# Side-chain edits in a minibinder against a FecR family protein

The binder covers a largely hydrophobic stretch of β-sheet, bordered by polar and charged loops, on a FecR family protein from Comamonadaceae. The 67-residue binder pairs its third strand with a target strand and lays its second helix across the adjoining surface. All structures and binding effects described here are computed, and none has been tested experimentally.

Target sequence: MFFPTLGWRCLPVLLLLSCQAFAQSSTIGYVKTVGGDASLVLGSDTTAAVVGMPIQEGHILKTGNAGGLGVVLKDNTSLSLGSNSEMAVRDFLYLPGKDALKLELGLVRGTLYYISGVIAKLRPDAVAIKTPTGMIGVRGTQFLVLVDPEDAK

Starting binder: DDEYDVDFYTKKGILRRTLTEEELEEFLKNLKIKGYTLVIQLKNGKEKASEETLMKILEELQKKTLN

Computed backbone of the complex, before any changes:
Amino acid sequence: MFFPTLGWRCLPVLLLLSCQAFAQSSTIGYVKTVGGDASLVLGSDTTAAVVGMPIQEGHILKTGNAGGLGVVLKDNTSLSLGSNSEMAVRDFLYLPGKDALKLELGLVRGTLYYISGVIAKLRPDAVAIKTPTGMIGVRGTQFLVLVDPEDAK
Amino acid sequence: DDEYDVDFYTKKGILRRTLTEEELEEFLKNLKIKGYTLVIQLKNGKEKASEETLMKILEELQKKTLN
């Protein structure tokens, strides 16, 4: 009378969690207005700007010679670029219930019309606009910034 | 009538002035240097009036940045 040794045939049930990375929660705002030549750059991808297009952290906003681009962030900050402008949205953190607030922009050149949203109203020192010639803080409810970059000679 | 707080950032430092509209227009016409950041806000202006005024200035500044 043979008792075969009982092998453990555990089927490894691989839970194929198609964990859709909810990186979609990285949307920080939307394109509100587009004039002429305007584009969004993320990594190596360049896309013509379209009203309603989502903005992500790390997007670079660019406008050409006759371009214009208005965006609104989820805290209601309004950003409008004039022609020949380039600006990165470097950091956006809007968790007011956790006192986690940050808005950092990089304006490389051109013109920015800034209208304060909730981050600036709750914590003005959490907002910074980096430029080649200095760091710009919030200046009231709305202000205009022009960057003329020096030649790299 | 209306006054503008103007911050002028260069590699040499920061110059801050309060200018009238006429003085600001003259400043912009005579601005010939490169490598700066200019910050302009309407001093004590109402929000809607500030927007219209700043948009007019933005249009003039865009013309100068094309040169």

Each variant is built from and compared with the working design, the best binder up to that point. Edited residues always belong to the binder.

## Glu47→Pro

Glu47→Pro has no appreciable effect on predicted binding. Glu47, in the second helix, makes a backbone hydrogen bond with target Gln142, which proline only grazes. That bond appears dispensable.

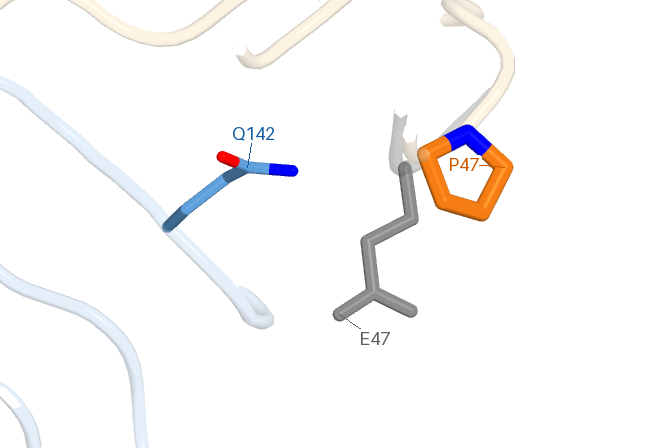
Glu47→Pro beside target Gln142, with the old side chain gray, the new one orange and target residues blue. Each close-up shows one of several predicted models, with close polar atoms joined by dashes; some don't hold up in repeat predictions, and the text doesn't count them.

## Tyr36→Phe, Val39→Tyr, Glu47→His and Leu66→His

Modeling suggests that, upon these four edits, the binder roughly retains its affinity. In the pairing strand, Phe36 preserves the tyrosine's contacts, while Tyr39 still meets target Ile136 and Phe143 but leaves Val145. Neither histidine engages the target steadily. The binder shifts, and contacts gained and lost elsewhere may cancel.

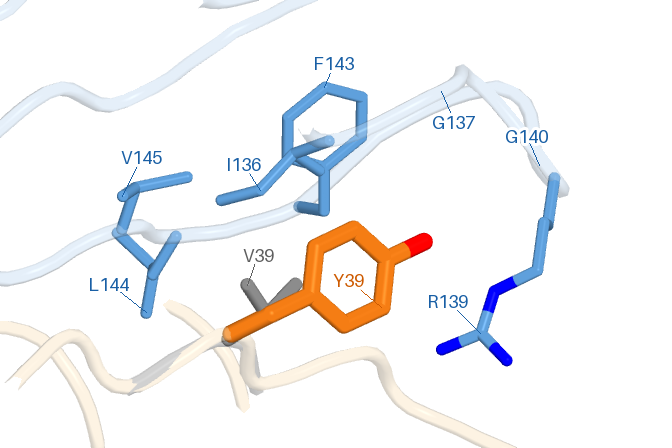
Val39→Tyr near target Ile136, Phe143 and Val145.

## Asp7→Glu, Tyr36→Leu, Ile40→Thr and Leu54→Ser

The model indicates severely impaired binding for this combination. Glu7 keeps the salt bridge to target Arg139, but Leu36 loses the ring's packing against target Leu146 and Asp148. Helix residue 54 leaves target Tyr113 and Gln142, and both Ser54 and Thr40 put hydroxyls beside target Leu144. Reduced hydrophobic cover is a plausible cause.

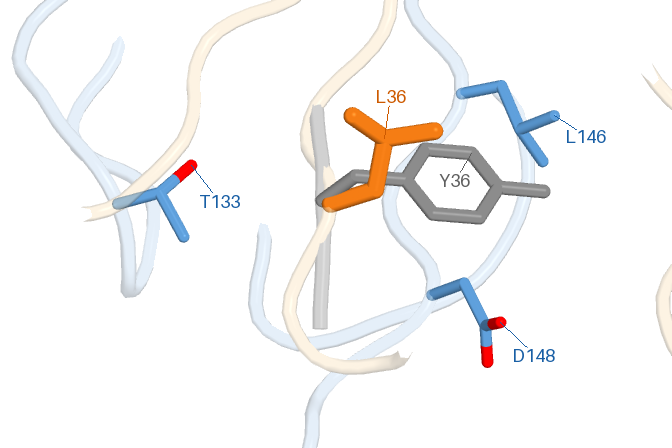
Tyr36→Leu beside target Leu146 and Asp148.

## Lys34→His, Tyr36→His, Gln41→Pro and Leu54→Gln

Carrying these edits, the binder is predicted to bind far worse than the working design. It cannot be placed reliably, so its new contacts are unknown. The edits remove a lysine that pairs with target Asp148 and a glutamine that hydrogen-bonds to the backbone of target Arg139. Proline may also distort the pairing strand.

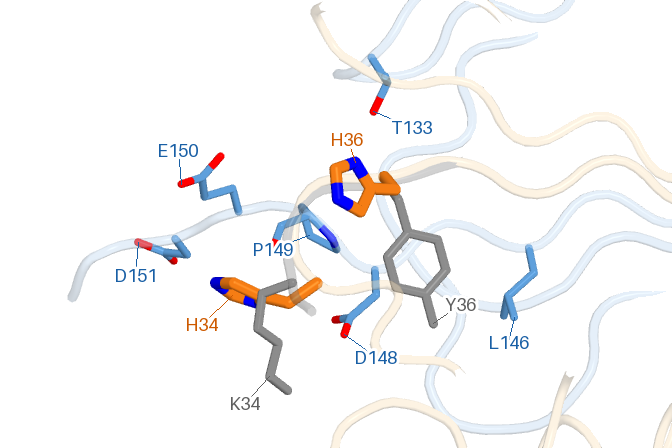
Lys34→His and Tyr36→His near target Leu146, Asp148 and Glu150.

## Leu31→Ile, Glu51→Arg, Gln62→Ile and Leu66→Ala

Together, these edits leave predicted binding about the same. Helix positions 51 and 62 loosen their contacts with target Tyr113 and Gly82, respectively, while Ile31 and Ala66 make no lasting contact. These peripheral sites seem tolerant.

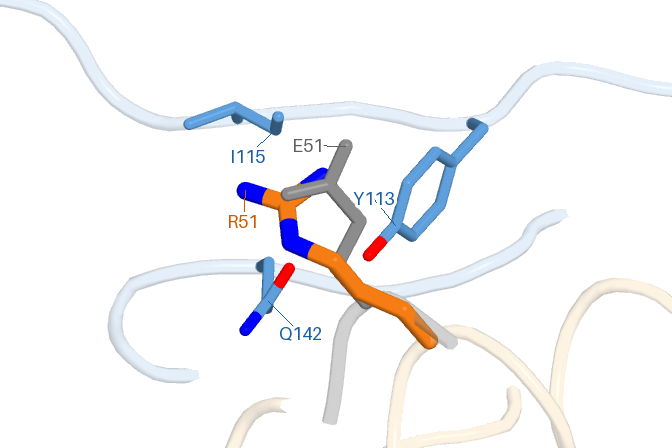
Glu51→Arg near target Tyr113, Ile115 and Gln142.

## Asp5→Ser, Asp7→Arg, Ile40→Leu and Leu54→Ile

With these edits, the binder loses affinity in the model. Arg7, in the first strand, replaces a salt bridge to target Arg139 with two neighboring positive charges. Ser5 makes no steady contact, and Leu40 and Ile54 both touch target Leu144. Repulsion is a likely contributor, although altered packing cannot be excluded.

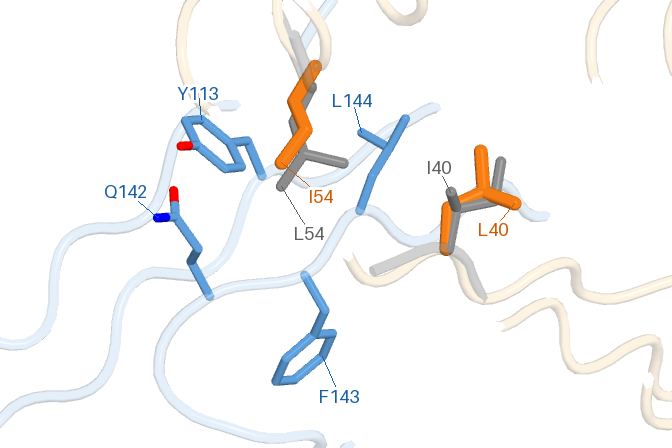
Leu54→Ile and Ile40→Leu near target Tyr113 and Leu144.

## Tyr9→Phe, Leu38→Glu, Ile40→Glu and Leu61→Ile

The computed result for this set is greatly impaired binding, and no dependable bound arrangement emerges. Leu38 and Ile40 normally cover target Leu146 and Leu144. Burying two carboxylates there would be costly and probably outweighs the two milder edits.

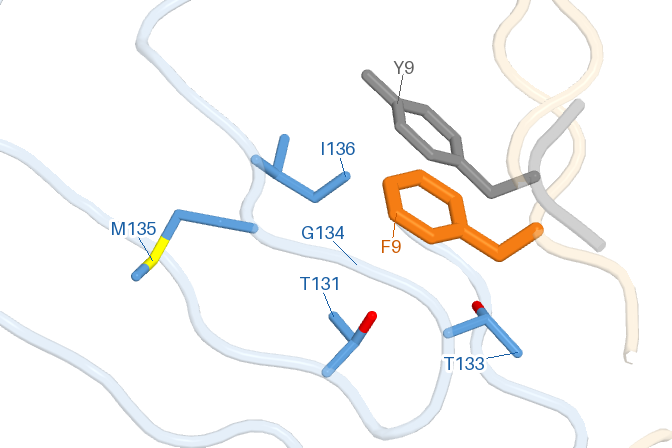
Tyr9→Phe near target Ile136, with the variant superimposed on the earlier design's pose.

## Ile40→Tyr

Carrying Ile40→Tyr, the binder is expected to bind much worse than the working design. Tyrosine retains the backbone pairing and side-chain contact with target Leu144, but binder Ile57 loses its hold on that leucine. The ring may be too bulky for the space between strand and helix.

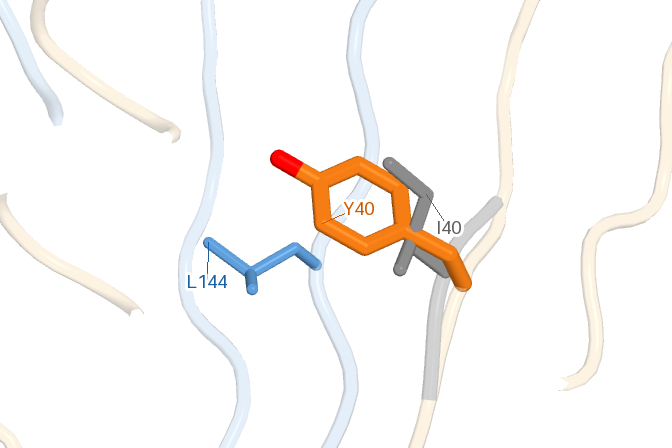
Ile40→Tyr against target Leu144.

## Ile33→Val, Leu38→His, Glu51→Asp and Leu66→Met

These edits sharply weaken predicted binding. His38 still pairs with target Leu146 but sets a polar ring against it, and binder Tyr36 stops packing on target Leu146 and Asp148. Asp51 leaves target Tyr113, Val33 gains contact with target Asp148, and Met66 remains marginal. His38 is a reasonable suspect, though it is not tested alone.

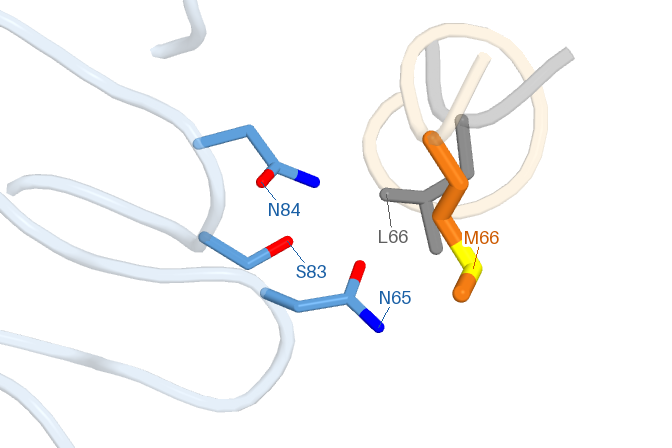
Leu66→Met near target Asn65, Ser83 and Asn84.

## Asp5→Glu

Modeling suggests that the binder retains its affinity upon Asp5→Glu. This first-strand position keeps its charge, and neither side chain holds a contact with the target.

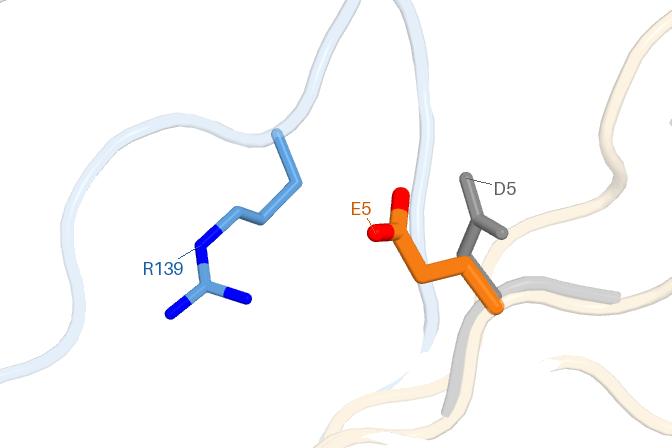
Asp5→Glu with target Arg139.

## Leu54→Phe

For Leu54→Phe, the model indicates essentially unaltered binding. The ring keeps the helix against target Tyr113 and Gln142 and also reaches Phe143 and Leu144. The site has room for it, but the extra contacts bring no evident benefit.

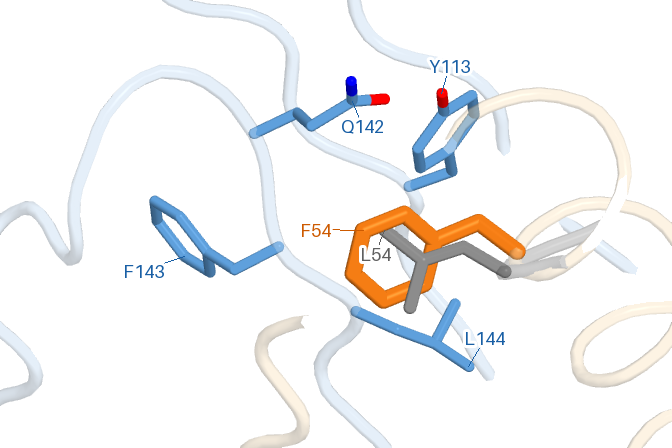
Leu54→Phe among target Tyr113, Gln142, Phe143 and Leu144.

## Leu58→Arg

Carrying Leu58→Arg, the binder is predicted to bind better than the working design. Arginine preserves this helix position's packing on target Thr111 and Leu144, reaches Gly82, and hydrogen-bonds to both the side chain and backbone of Ser80. Its aliphatic stem and polar tip apparently suit the border of the hydrophobic patch. This variant becomes the working design.

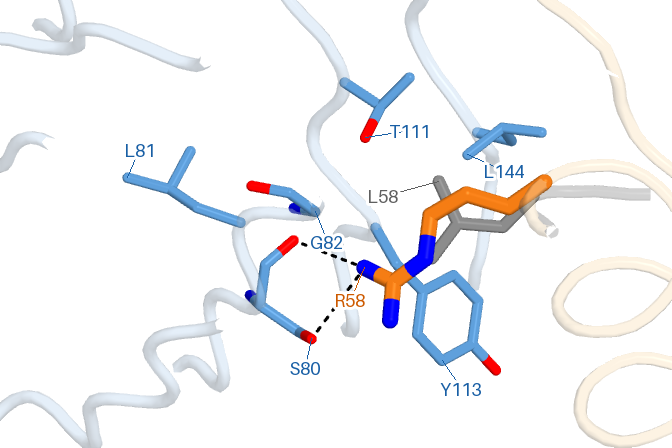
Leu58→Arg near target Ser80, Gly82, Thr111 and Leu144.

## Leu38→Phe, Arg58→Lys, Leu61→Phe and Gln62→Met

This combination greatly weakens predicted binding. Lys58 keeps the positive charge but loses the hydrogen bonds to target Ser80, and Met62 forfeits those that Gln62 now makes to target Ser83 and Thr111. Phe38 and Phe61 both touch target Leu146, where they may crowd each other. Either the lost bonds or the added bulk could be responsible.

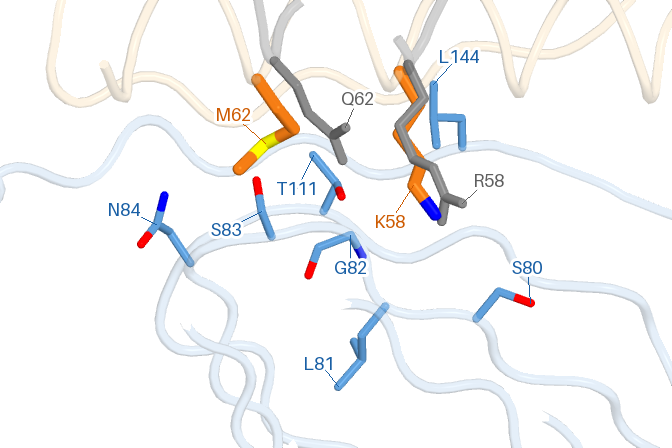
Arg58→Lys and Gln62→Met near target Ser80, Ser83 and Thr111.

## Tyr9→Ile

Upon Tyr9→Ile, the binder loses affinity in the model. Isoleucine still touches target Ile136 and adds contacts with Thr133 and Gly134. However, salt bridges from binder Lys11 and Lys34 to target Glu150 and Asp148 disappear, as does the pairing of binder Gly35 with that aspartate. The tyrosine may help position this end of the binder.

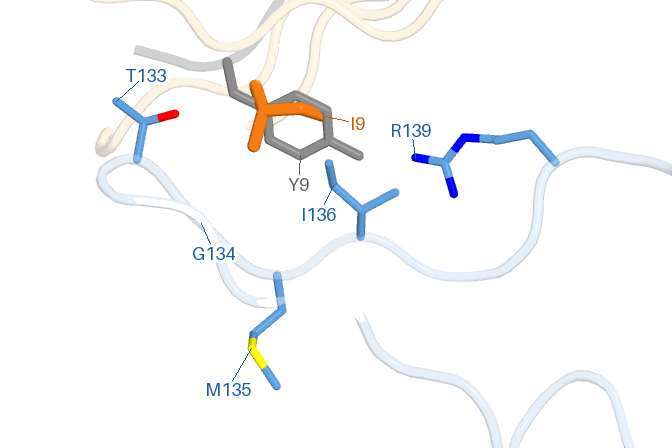
Tyr9→Ile beside target Thr133, Gly134 and Ile136.

## Ala49→Ile, Ser50→Ala, Glu51→Arg and Leu61→Trp

The computed result for these helix edits is improved binding. Whereas Leu61 touches only target Leu146 in the working design, tryptophan spans Thr111, Leu146, Val147 and Asp148. Ile49 makes no steady contact, and Ala50 and Arg51 stay against target Gln142 and Tyr113, respectively. The broad indole is the likeliest contributor, although this variant does not isolate it. All four edits enter the working design.

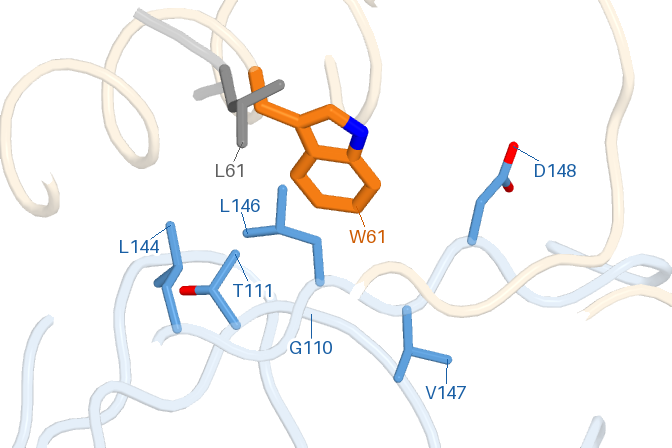
Leu61→Trp against target Thr111, Leu146, Val147 and Asp148.

## Gln62→Ile

Carrying Gln62→Ile, the binder is expected to bind much like the working design. Isoleucine stays against target Thr111 but gives up hydrogen bonds to that residue and to the Ser83 backbone. These bonds seem to add little, perhaps because water competes for them.

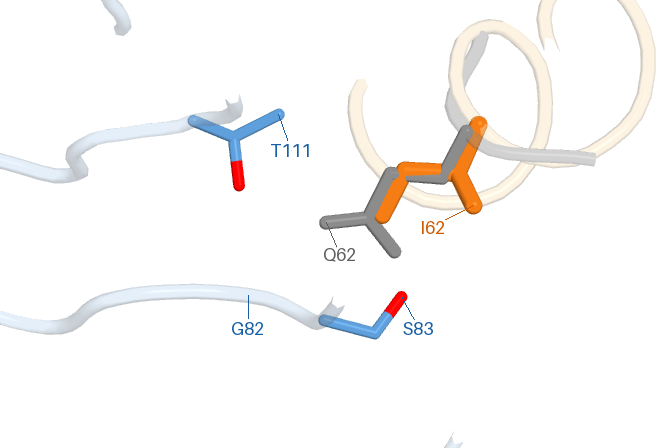
Gln62→Ile near target Gly82, Ser83 and Thr111.

## Ile33→Gly

Ile33→Gly has little effect on predicted binding. This loop position only brushes target Asp148 with either residue, so the side chain has little interface to lose.

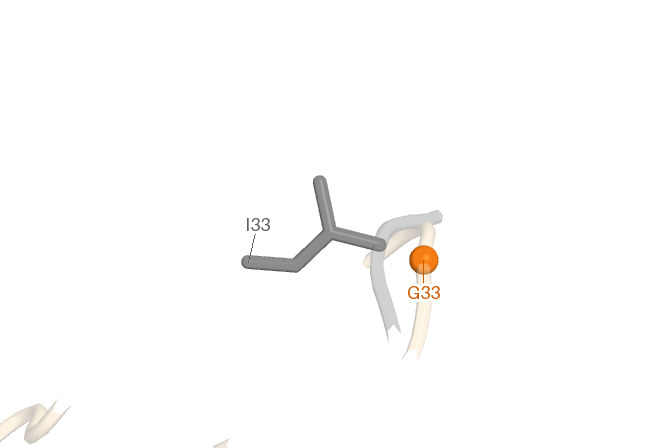
Ile33→Gly, with no target residue close enough to be drawn.

## Trp61→Ala

Modeling suggests that the binder loses affinity upon Trp61→Ala. Alanine touches target Leu146 but cannot reach Thr111, Val147 or Asp148, and binder Leu54 and Gln62 also lose some packing. This supports a contribution from the tryptophan itself.

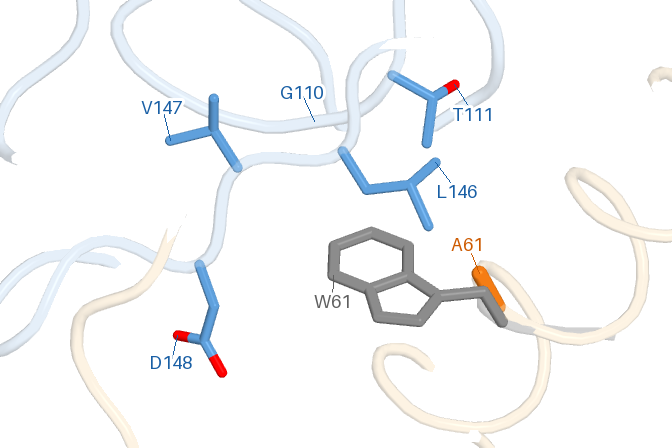
Trp61→Ala near target Thr111, Leu146, Val147 and Asp148.

## The final design

The best design carries Ala49→Ile, Ser50→Ala, Glu51→Arg, Leu58→Arg and Leu61→Trp, all in the second helix. It is predicted to bind far better than the starting binder, and its interface is modeled with confidence.

Final binder: DDEYDVDFYTKKGILRRTLTEEELEEFLKNLKIKGYTLVIQLKNGKEKIARETLMKIREEWQKKTLN

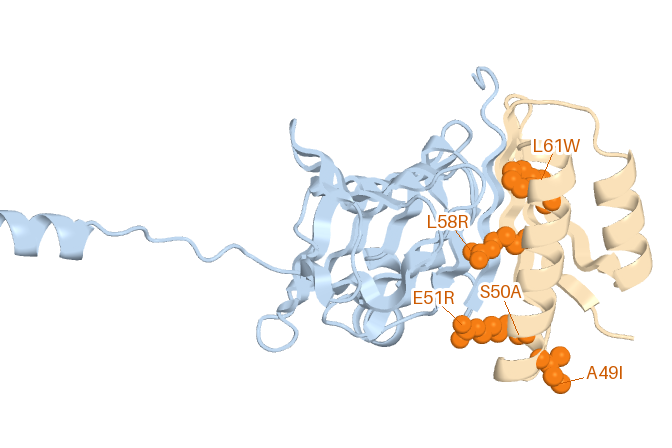
The final complex, with the target pale blue, the binder pale orange and side chains that differ from the start as orange spheres.

## What the predictions favor

The predictions favor a binder strand, residues 35 to 41, that pairs with target Leu144, Leu146 and Asp148. Its preferred side chains are an aromatic ring at 36 and aliphatic groups at 38 and 40, with Thr37 hydrogen-bonding to target Thr131 and Thr133. Every variant that replaces Leu38 or Ile40 is predicted to bind worse, although only Ile40→Tyr is tested alone.

On the binder's helix, the models favor leucine or phenylalanine at 54, arginine at 58 to reach target Ser80, and tryptophan at 61 to cover target Thr111 and Leu146. On its first strand, they favor tyrosine at 9 and, less certainly, an acid at 7 opposite target Arg139. Binder positions 5, 33, 47 and 62 tolerate change.

The features to avoid appear to be polar or charged groups buried against the two target leucines, bulky rings at binder positions 38 and 40, proline in the pairing strand, and added positive charge facing target Arg139.